User: The target is acyl-homoserine-lactone synthase from Komagataeibacter: MIEVVTVENAHWCGTALAEQFKFRYRHFVANEQWEVPFYKGMEYDQFDTPAAVYLVWRDVAGVVRGMIRLLPTNRPYMLETLWPDMMPDPIVLPGPTVWEITRFGVERNLSLSLRKQISAELILACIEFSVLNDIHTYLFLSKLPATDALLNTSGLVQL

The starting minibinder is: MRITPMPEGAYLIVFDADGIDPSVLDDPDSEEAARLRRRIEVLAAAFDNAPELEHELERRRRRR

Co-folded model of the target and the binder:
Amino acid sequence: MIEVVTVENAHWCGTALAEQFKFRYRHFVANEQWEVPFYKGMEYDQFDTPAAVYLVWRDVAGVVRGMIRLLPTNRPYMLETLWPDMMPDPIVLPGPTVWEITRFGVERNLSLSLRKQISAELILACIEFSVLNDIHTYLFLSKLPATDALLNTSGLVQL
Amino acid sequence: MRITPMPEGAYLIVFDADGIDPSVLDDPDSEEAARLRRRIEVLAAAFDNAPELEHELERRRRRR
């Protein structure tokens, strides 16, 4: 089940906001050995502001097993702030309709089929969020997994 | 979706969400639903490698 956590609704989402910070510690810091700051079993950074939106996947027991953090580019976001040398000449103009996807995580100690399901549900939640909030574009950095062949089998063409 | 090469083997993924109607999944046998599911599968593959790159860039920034 996906919960959308915003500054406006966090007080109605029970513990979801705190539990996503704890999931980020468990997943990124403890399990994946990320060298990022944490405090009392919670991972958070300068981009965890009222502008951030969290997509949080909980299992039937209410345990967070996956998440995405969304950052609007009309406020500080990671690519521009931390890695400006990675920005090509302007390809995408920042603004309220352009959001950055960060902190995508799905717990590794789950079956492959469940991890794929969680990933697909999180991506669908991004799409649903975009319709509801007039978001036109998401951006993020990635290493593509193996080959451009995955993208070509889907019919996606870069050029 | 646009994929722009970046330094050090990274890619900037620009996902155009404009015009995608997730309600097509309410009819799961439709061609529209099948196309959306395939697009989601491609995005999932790109997402699987985004955390590793985010981590590597954070590590490089801290060590420099």

Nothing is measured here; all structures and effects on binding are a model's predictions.

What does I40F+P51E do? Binder Ile40 touches target Ala120, Ile123, Leu124 and Ile127, and binder Pro51 touches target Trp34 and Phe104.

Model: It is predicted to be deleterious. Phe40 keeps those partners. Glu51 trades its aromatic neighbours for target His27, Phe28 and Arg108, but nearby target Glu32 may repel it.

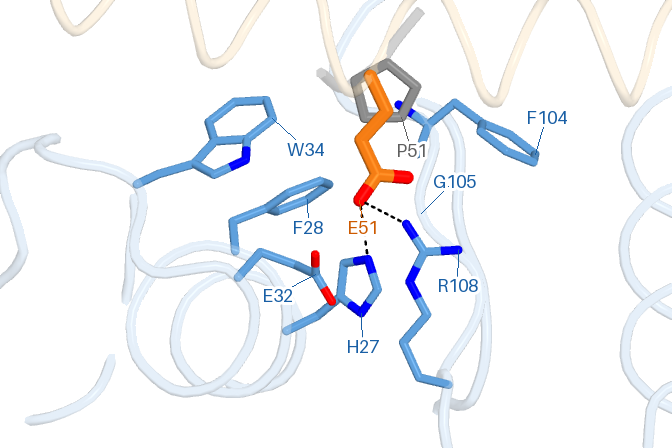
P51E, old side chain gray and new orange, with target Glu32, Trp34, Phe104 and Arg108 in blue. Only one of the repeated predictions is pictured each time, with dashes for its possible hydrogen bonds; the text goes by what most predictions agree on, which may be fewer bonds.

User: And Y11Q+I13V+I40Y+R63Y? Strand residues Tyr11 and Ile13 pair with target Ser142 and Phe140, Ile40 meets the target's Ile123 helix, and Arg63 salt-bridges target Glu35.

Model: This candidate is predicted to be strongly deleterious. Strand pairing survives, but Tyr40 loses target Ala120 and Tyr63 loses the bridge; either could contribute.

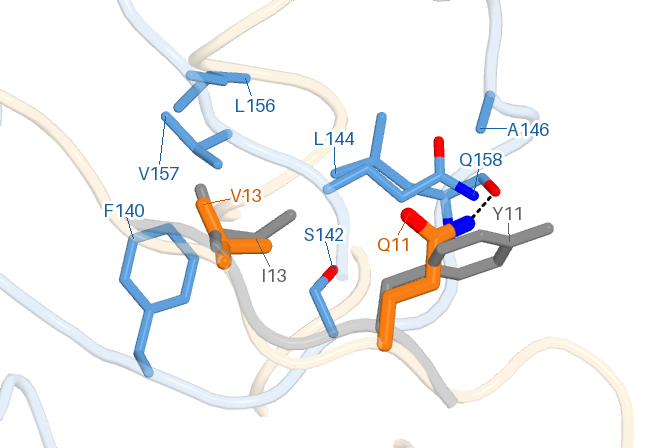
Y11Q+I13V beside target Phe140, Ser142 and Leu144.

User: What about I3V+V42L+F47S+H55A? Ile3, Val42 and His55 touch target Leu144, Leu156 and Trp34 respectively; helical Phe47 sits among target Ile101, Phe104, Ile123 and Phe140.

Model: The predicted effect is deleterious. Leu42 shifts to target Leu150 and Leu159, while Ser47 loses target Ile101 and Ile123, probably underfilling a hydrophobic pocket.

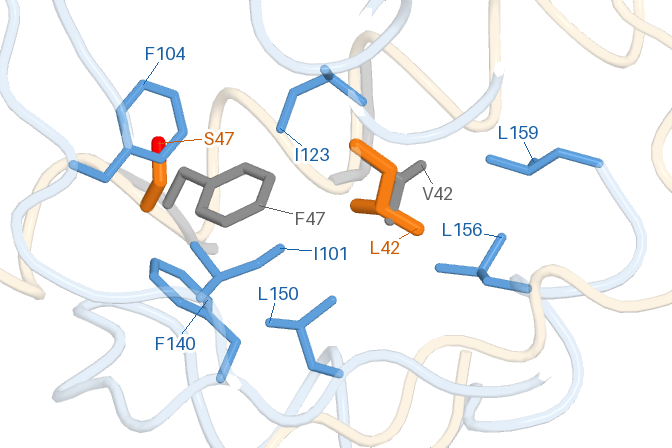
F47S+V42L with target Ile101, Phe104, Ile123 and Leu150.

User: G9Y+P51F+H55Y+R63K? Gly9 grazes target Lys143, Pro51 and His55 share target Trp34, and Arg63 pairs with target Glu35.

Model: These swaps are predicted to be deleterious. Tyr55 gains a hydrogen bond to target Gln33, but Phe51 leaves target Phe104 and Lys63 drops the salt bridge, which may outweigh it.

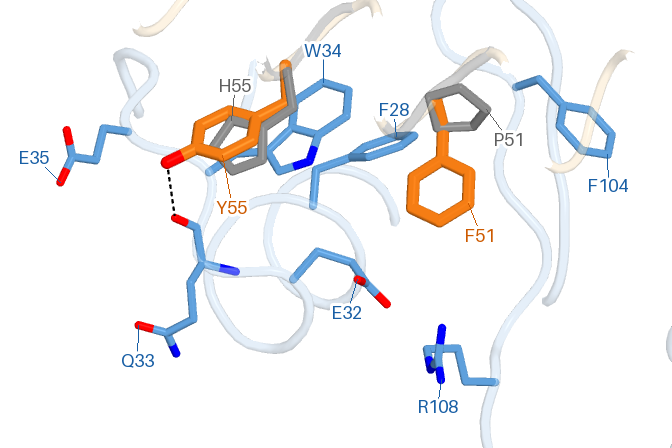
P51F+H55Y near target Gln33, Trp34 and Phe104.

User: How does Y11W+E54R fare? Tyr11 rests on target Leu144; helical Glu54 holds target Arg103 through a salt bridge and a hydrogen bond.

Model: It is predicted to be deleterious. Trp11 adds target Thr147 and Gln158, while Arg54 turns to target Glu100. Losing the acid's grip on Arg103 is a plausible cost.

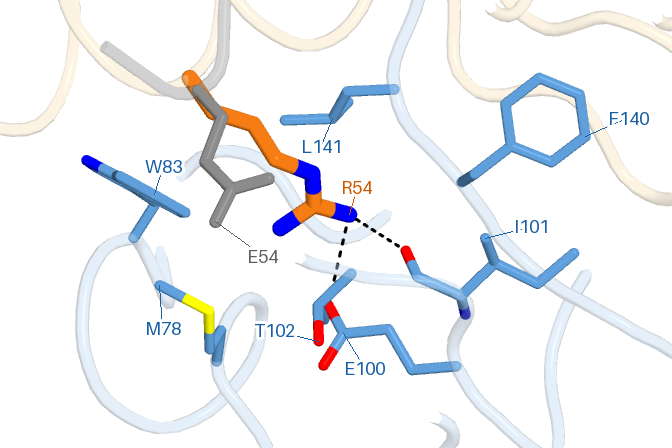
E54R near target Glu100 and Ile101.

User: And D18E+P22I? Loop residue Asp18 meets target His136; Pro22, in the binder's first helix, touches target Ile127, Glu128 and Val131.

Model: The pair is predicted to be beneficial and becomes the working design. Glu18 keeps the same contacts, while Ile22 exchanges Val131 for target Leu124, perhaps covering the hydrophobic helix face better.

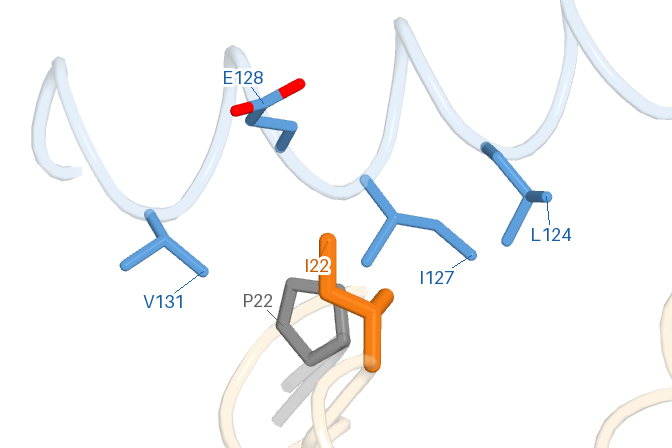
P22I against target Leu124, Ile127, Glu128 and Val131.

User: E18L+I40K+F47N+R62F? Glu18 meets target His136, Ile40 the target's Ile123 helix and Phe47 the pocket; Arg62 skims target Glu35.

Model: This is predicted to be strongly deleterious. No reliable bound arrangement emerges, so the new contacts are unknown. Burying polar groups at binder positions 40 and 47 would probably be costly.

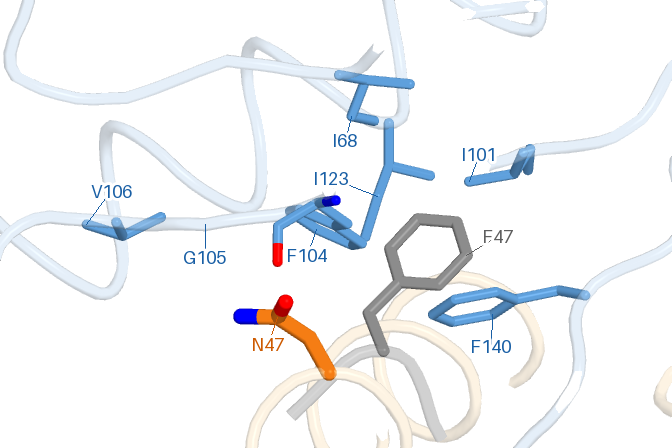
F47N with target Ile101, Phe104, Ile123 and Phe140.

User: What of F15W+D48E+L53A? Strand residue Phe15 touches target Ile127 and Tyr138, Asp48 grazes target Phe104, and Leu53 lies along target Leu141 to Lys143.

Model: Predicted to be beneficial, all three are carried forward. Trp15 additionally reaches target Ile101 and Cys126, Glu48 stays peripheral, and Ala53 releases Lys143. The larger ring may fill space better, though its effect is not isolated.

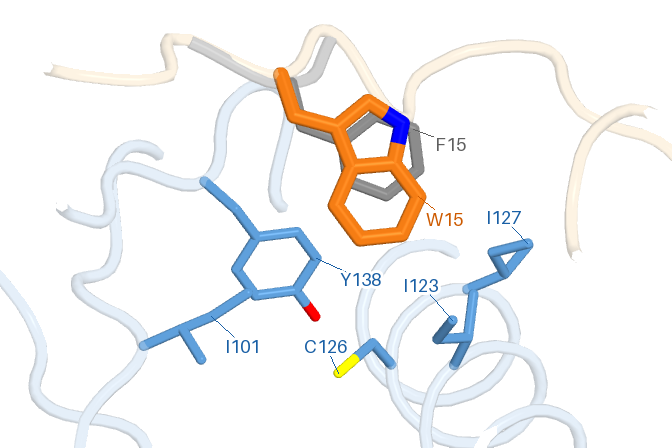
F15W among target Ile101, Cys126, Ile127 and Tyr138.

User: H55N+E58L? His55 touches target Trp34; Glu58 salt-bridges target Arg103 but lies near target Asp45.

Model: The candidate is predicted to be neutral and is not kept. Asn55 retains Trp34, and Leu58 meets target Trp34, Met78 and Trp83. New packing and less repulsion may offset the lost bridge.

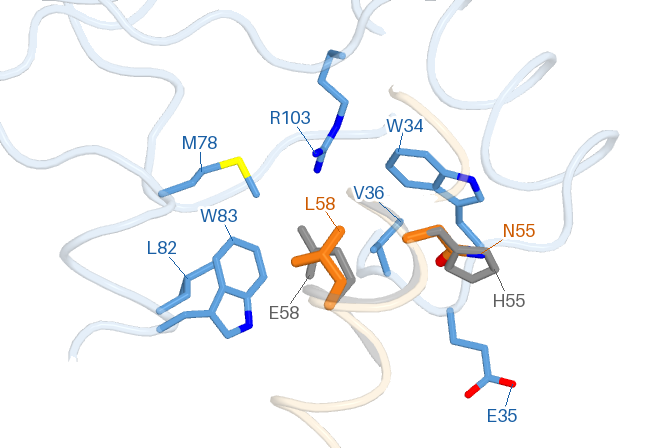
E58L+H55N near target Trp34, Trp83 and Arg103.

User: And M6R+I13F+A17L+E54I? In order, the old residues contact target Met86, Phe140, Tyr138 and Arg103.

Model: The predicted effect is strongly deleterious. Arg6 pairs with target Asp89, and Phe13 and Leu17 keep their backbone bonds. Ile54 cannot make the polar links to Arg103, a likely contributor.

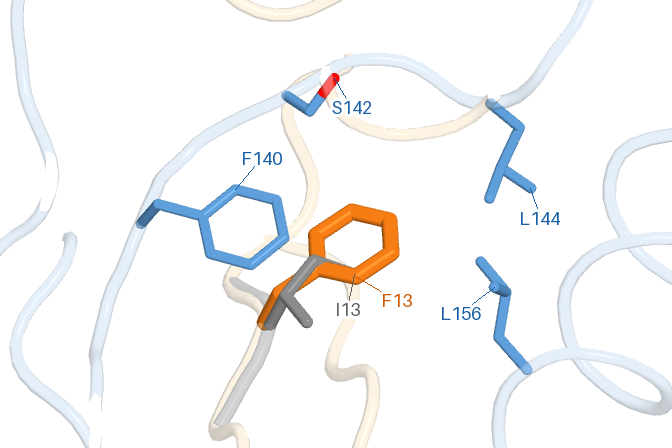
I13F beside target Phe140 and Ser142.

User: What about A10R+A17V+A46L+H55N? Ala10 grazes target Ser142, loop residue Ala17 meets target His136 and Tyr138, helical Ala46 touches target Phe140, and His55 touches target Trp34.

Model: Together they are predicted to be beneficial and join the working design. Arg10 reaches target Trp83, Val17 adds target Ser130, Leu46 adds target Pro145, and Asn55 keeps Trp34. Larger side chains plausibly fill gaps the alanines leave.

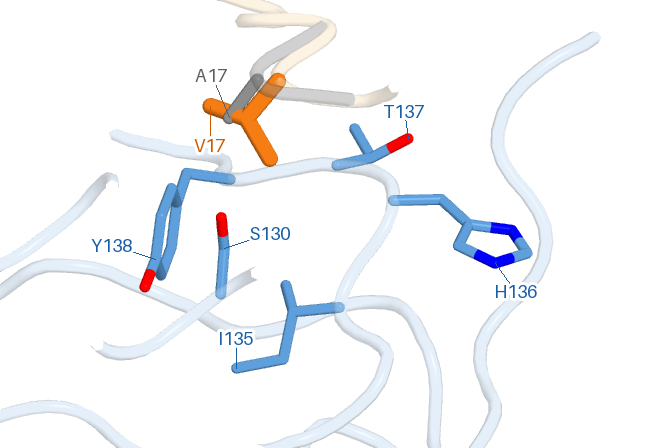
A17V beside target Ser130, His136 and Tyr138.

User: M6E+L12P+L43S? Met6 touches target Met86 and Pro88, Leu12 skims target Leu141, and Leu43 touches target Ile123.

Model: This set is predicted to be deleterious. Glu6 has no stable partner, while Ser43 offers Ile123 less hydrophobic surface. Pro12 gains contacts, including target Met86, but may strain its strand.

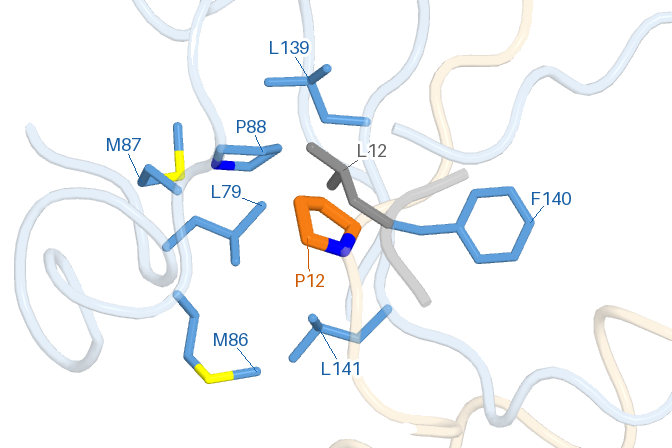
L12P near target Met86 and Leu141.

User: How about Y11R+E18I+L43F? The old residues lie against target Leu144, His136 and Ile123 respectively.

Model: It is predicted to be strongly deleterious. Arg11 loses Leu144, while Ile18 and Phe43 keep their partners. The contacts do not explain so large an effect.

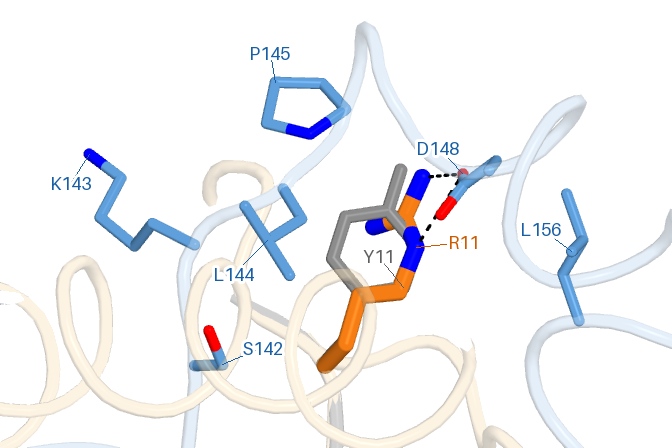
Y11R beside target Ser142 and Leu144.

User: E8L+V14A? Loop residue Glu8 brushes target Lys143; strand residue Val14 touches target Val92.

Model: The pair is predicted to be neutral, leaving the working design unchanged. Leu8 has no lasting contact and Ala14 only grazes Val92, suggesting these side chains contribute little.

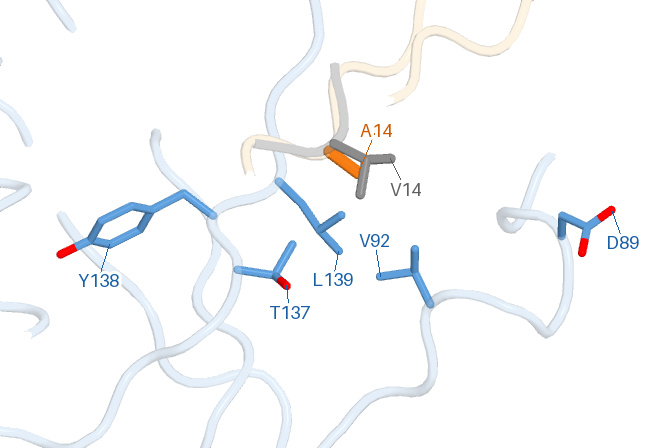
V14A near target Val92 and Leu139.

User: And R2H+Y11T+N49Q+A53M? Arg2 salt-bridges target Asp89, Tyr11 touches target Leu144, Asn49 forms a backbone bond with target Lys143, and Ala53 lies along target Leu141 to Lys143.

Model: These are predicted to be deleterious. Thr11 and Met53 keep their partners, so the cost may come from His2 losing the bridge or Gln49 the backbone bond.

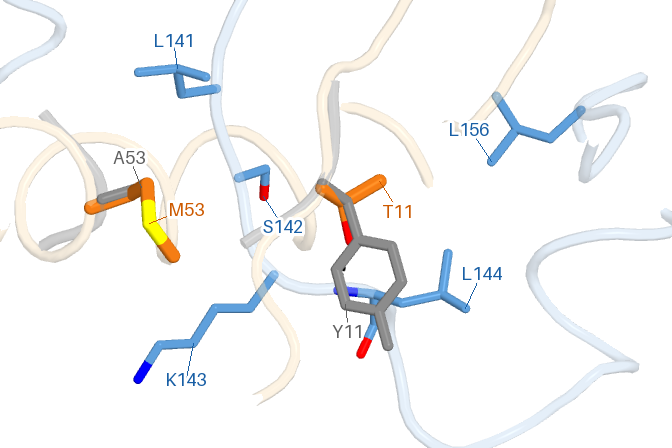
Y11T+A53M along target Leu141 to Leu144.

User: L43K+E52D+R60Q+R61M? These helix positions touch target Ile123, Lys143, Trp83 and Leu82 respectively.

Model: The combination is predicted to be strongly deleterious. Asp52 and Gln60 nearly lose their partners, while Met61 keeps Leu82. Lys43 puts a charge beside target Ile123 and Leu159, probably a poor match.

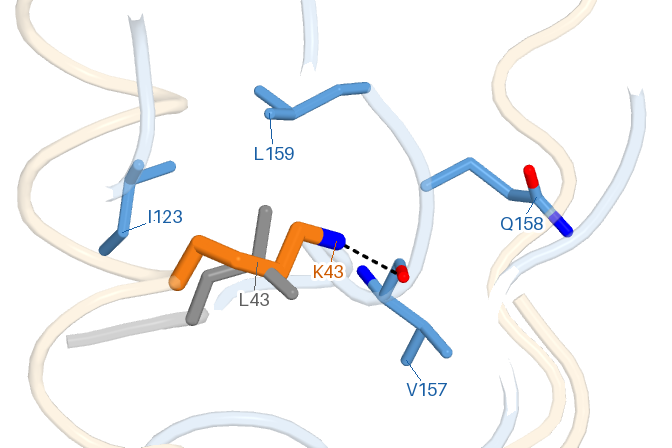
L43K near target Ile123 and Leu159.

User: What does V17Y+A44V+N49A+E54F do? Val17 touches target Ser130 and Tyr138, Ala44 skims target Ser119, Asn49 meets target Lys143, and Glu54 holds target Arg103.

Model: It is predicted to be strongly deleterious. Val44 gains packing and Ala49 keeps its contacts, but Tyr17 shifts toward target Val131 and Phe54 abandons Arg103. Hydrophobic contacts seem a poor substitute for that charge pair.

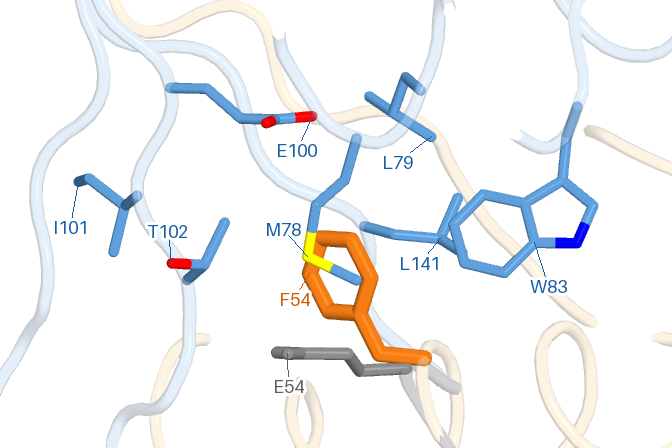
E54F among target Met78, Leu79, Trp83 and Leu141.

User: R2K+A45I+A50T? Arg2 pairs with target Asp89; helical Ala45 and Ala50 touch target Pro145 and Phe140.

Model: The predicted effect is deleterious. Lys2 loses the bridge, Ile45 moves to target Leu150 and Thr50 to target Leu141. Branched side chains may unsettle this closely fitted helix.

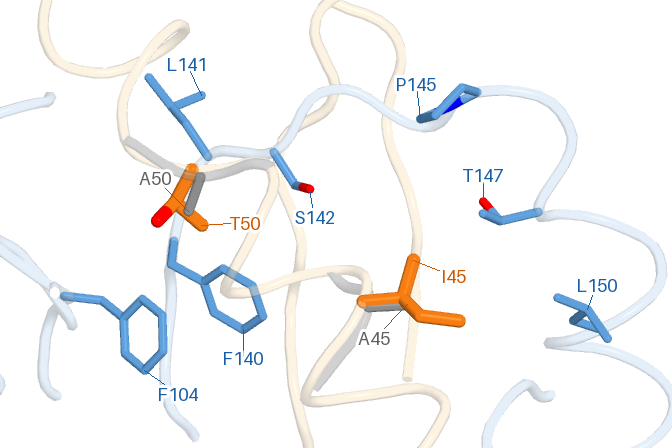
A50T+A45I near target Phe140, Leu141, Pro145 and Leu150.

User: Which design is best overall?

Model: The working design with A10R+F15W+A17V+D18E+P22I+A46L+D48E+L53A+H55N, together predicted to be strongly beneficial relative to the start: MRITPMPEGRYLIVWDVEGIDISVLDDPDSEEAARLRRRIEVLAALFENAPEAENELERRRRRR

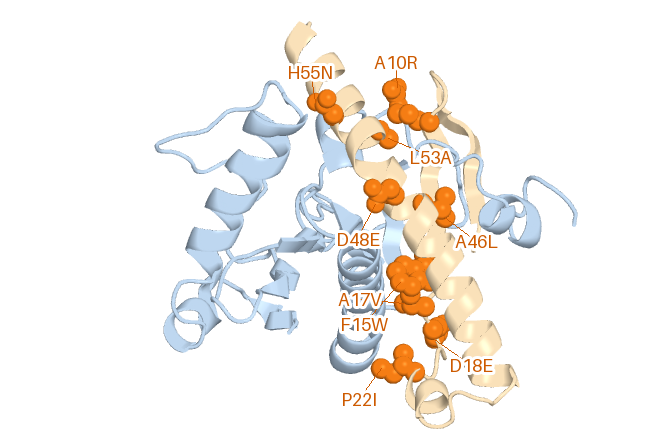
The final complex, target pale blue and binder pale orange, with changed side chains as orange spheres.

User: What does this target want from a binder?

Model: The predictions favor a strand whose positions 11, 13 and 15 pair with target Ser142, Phe140 and Tyr138, backed by hydrophobic packing. Binder Trp15 and Phe47 supply aromatic rings near target Ile101, and aliphatic Ile22, Ile40 and Leu43 cover the target's Ile123 helix. Binder Val17 and Leu46 extend the packing, while acidic Glu54 holds target Arg103.

They disfavor polar residues at binder positions 40, 43 and 47, aromatics at 40 and 43, and replacing Tyr11, Pro51 or Glu54. Every candidate combines swaps, so these preferences for individual positions remain inferences.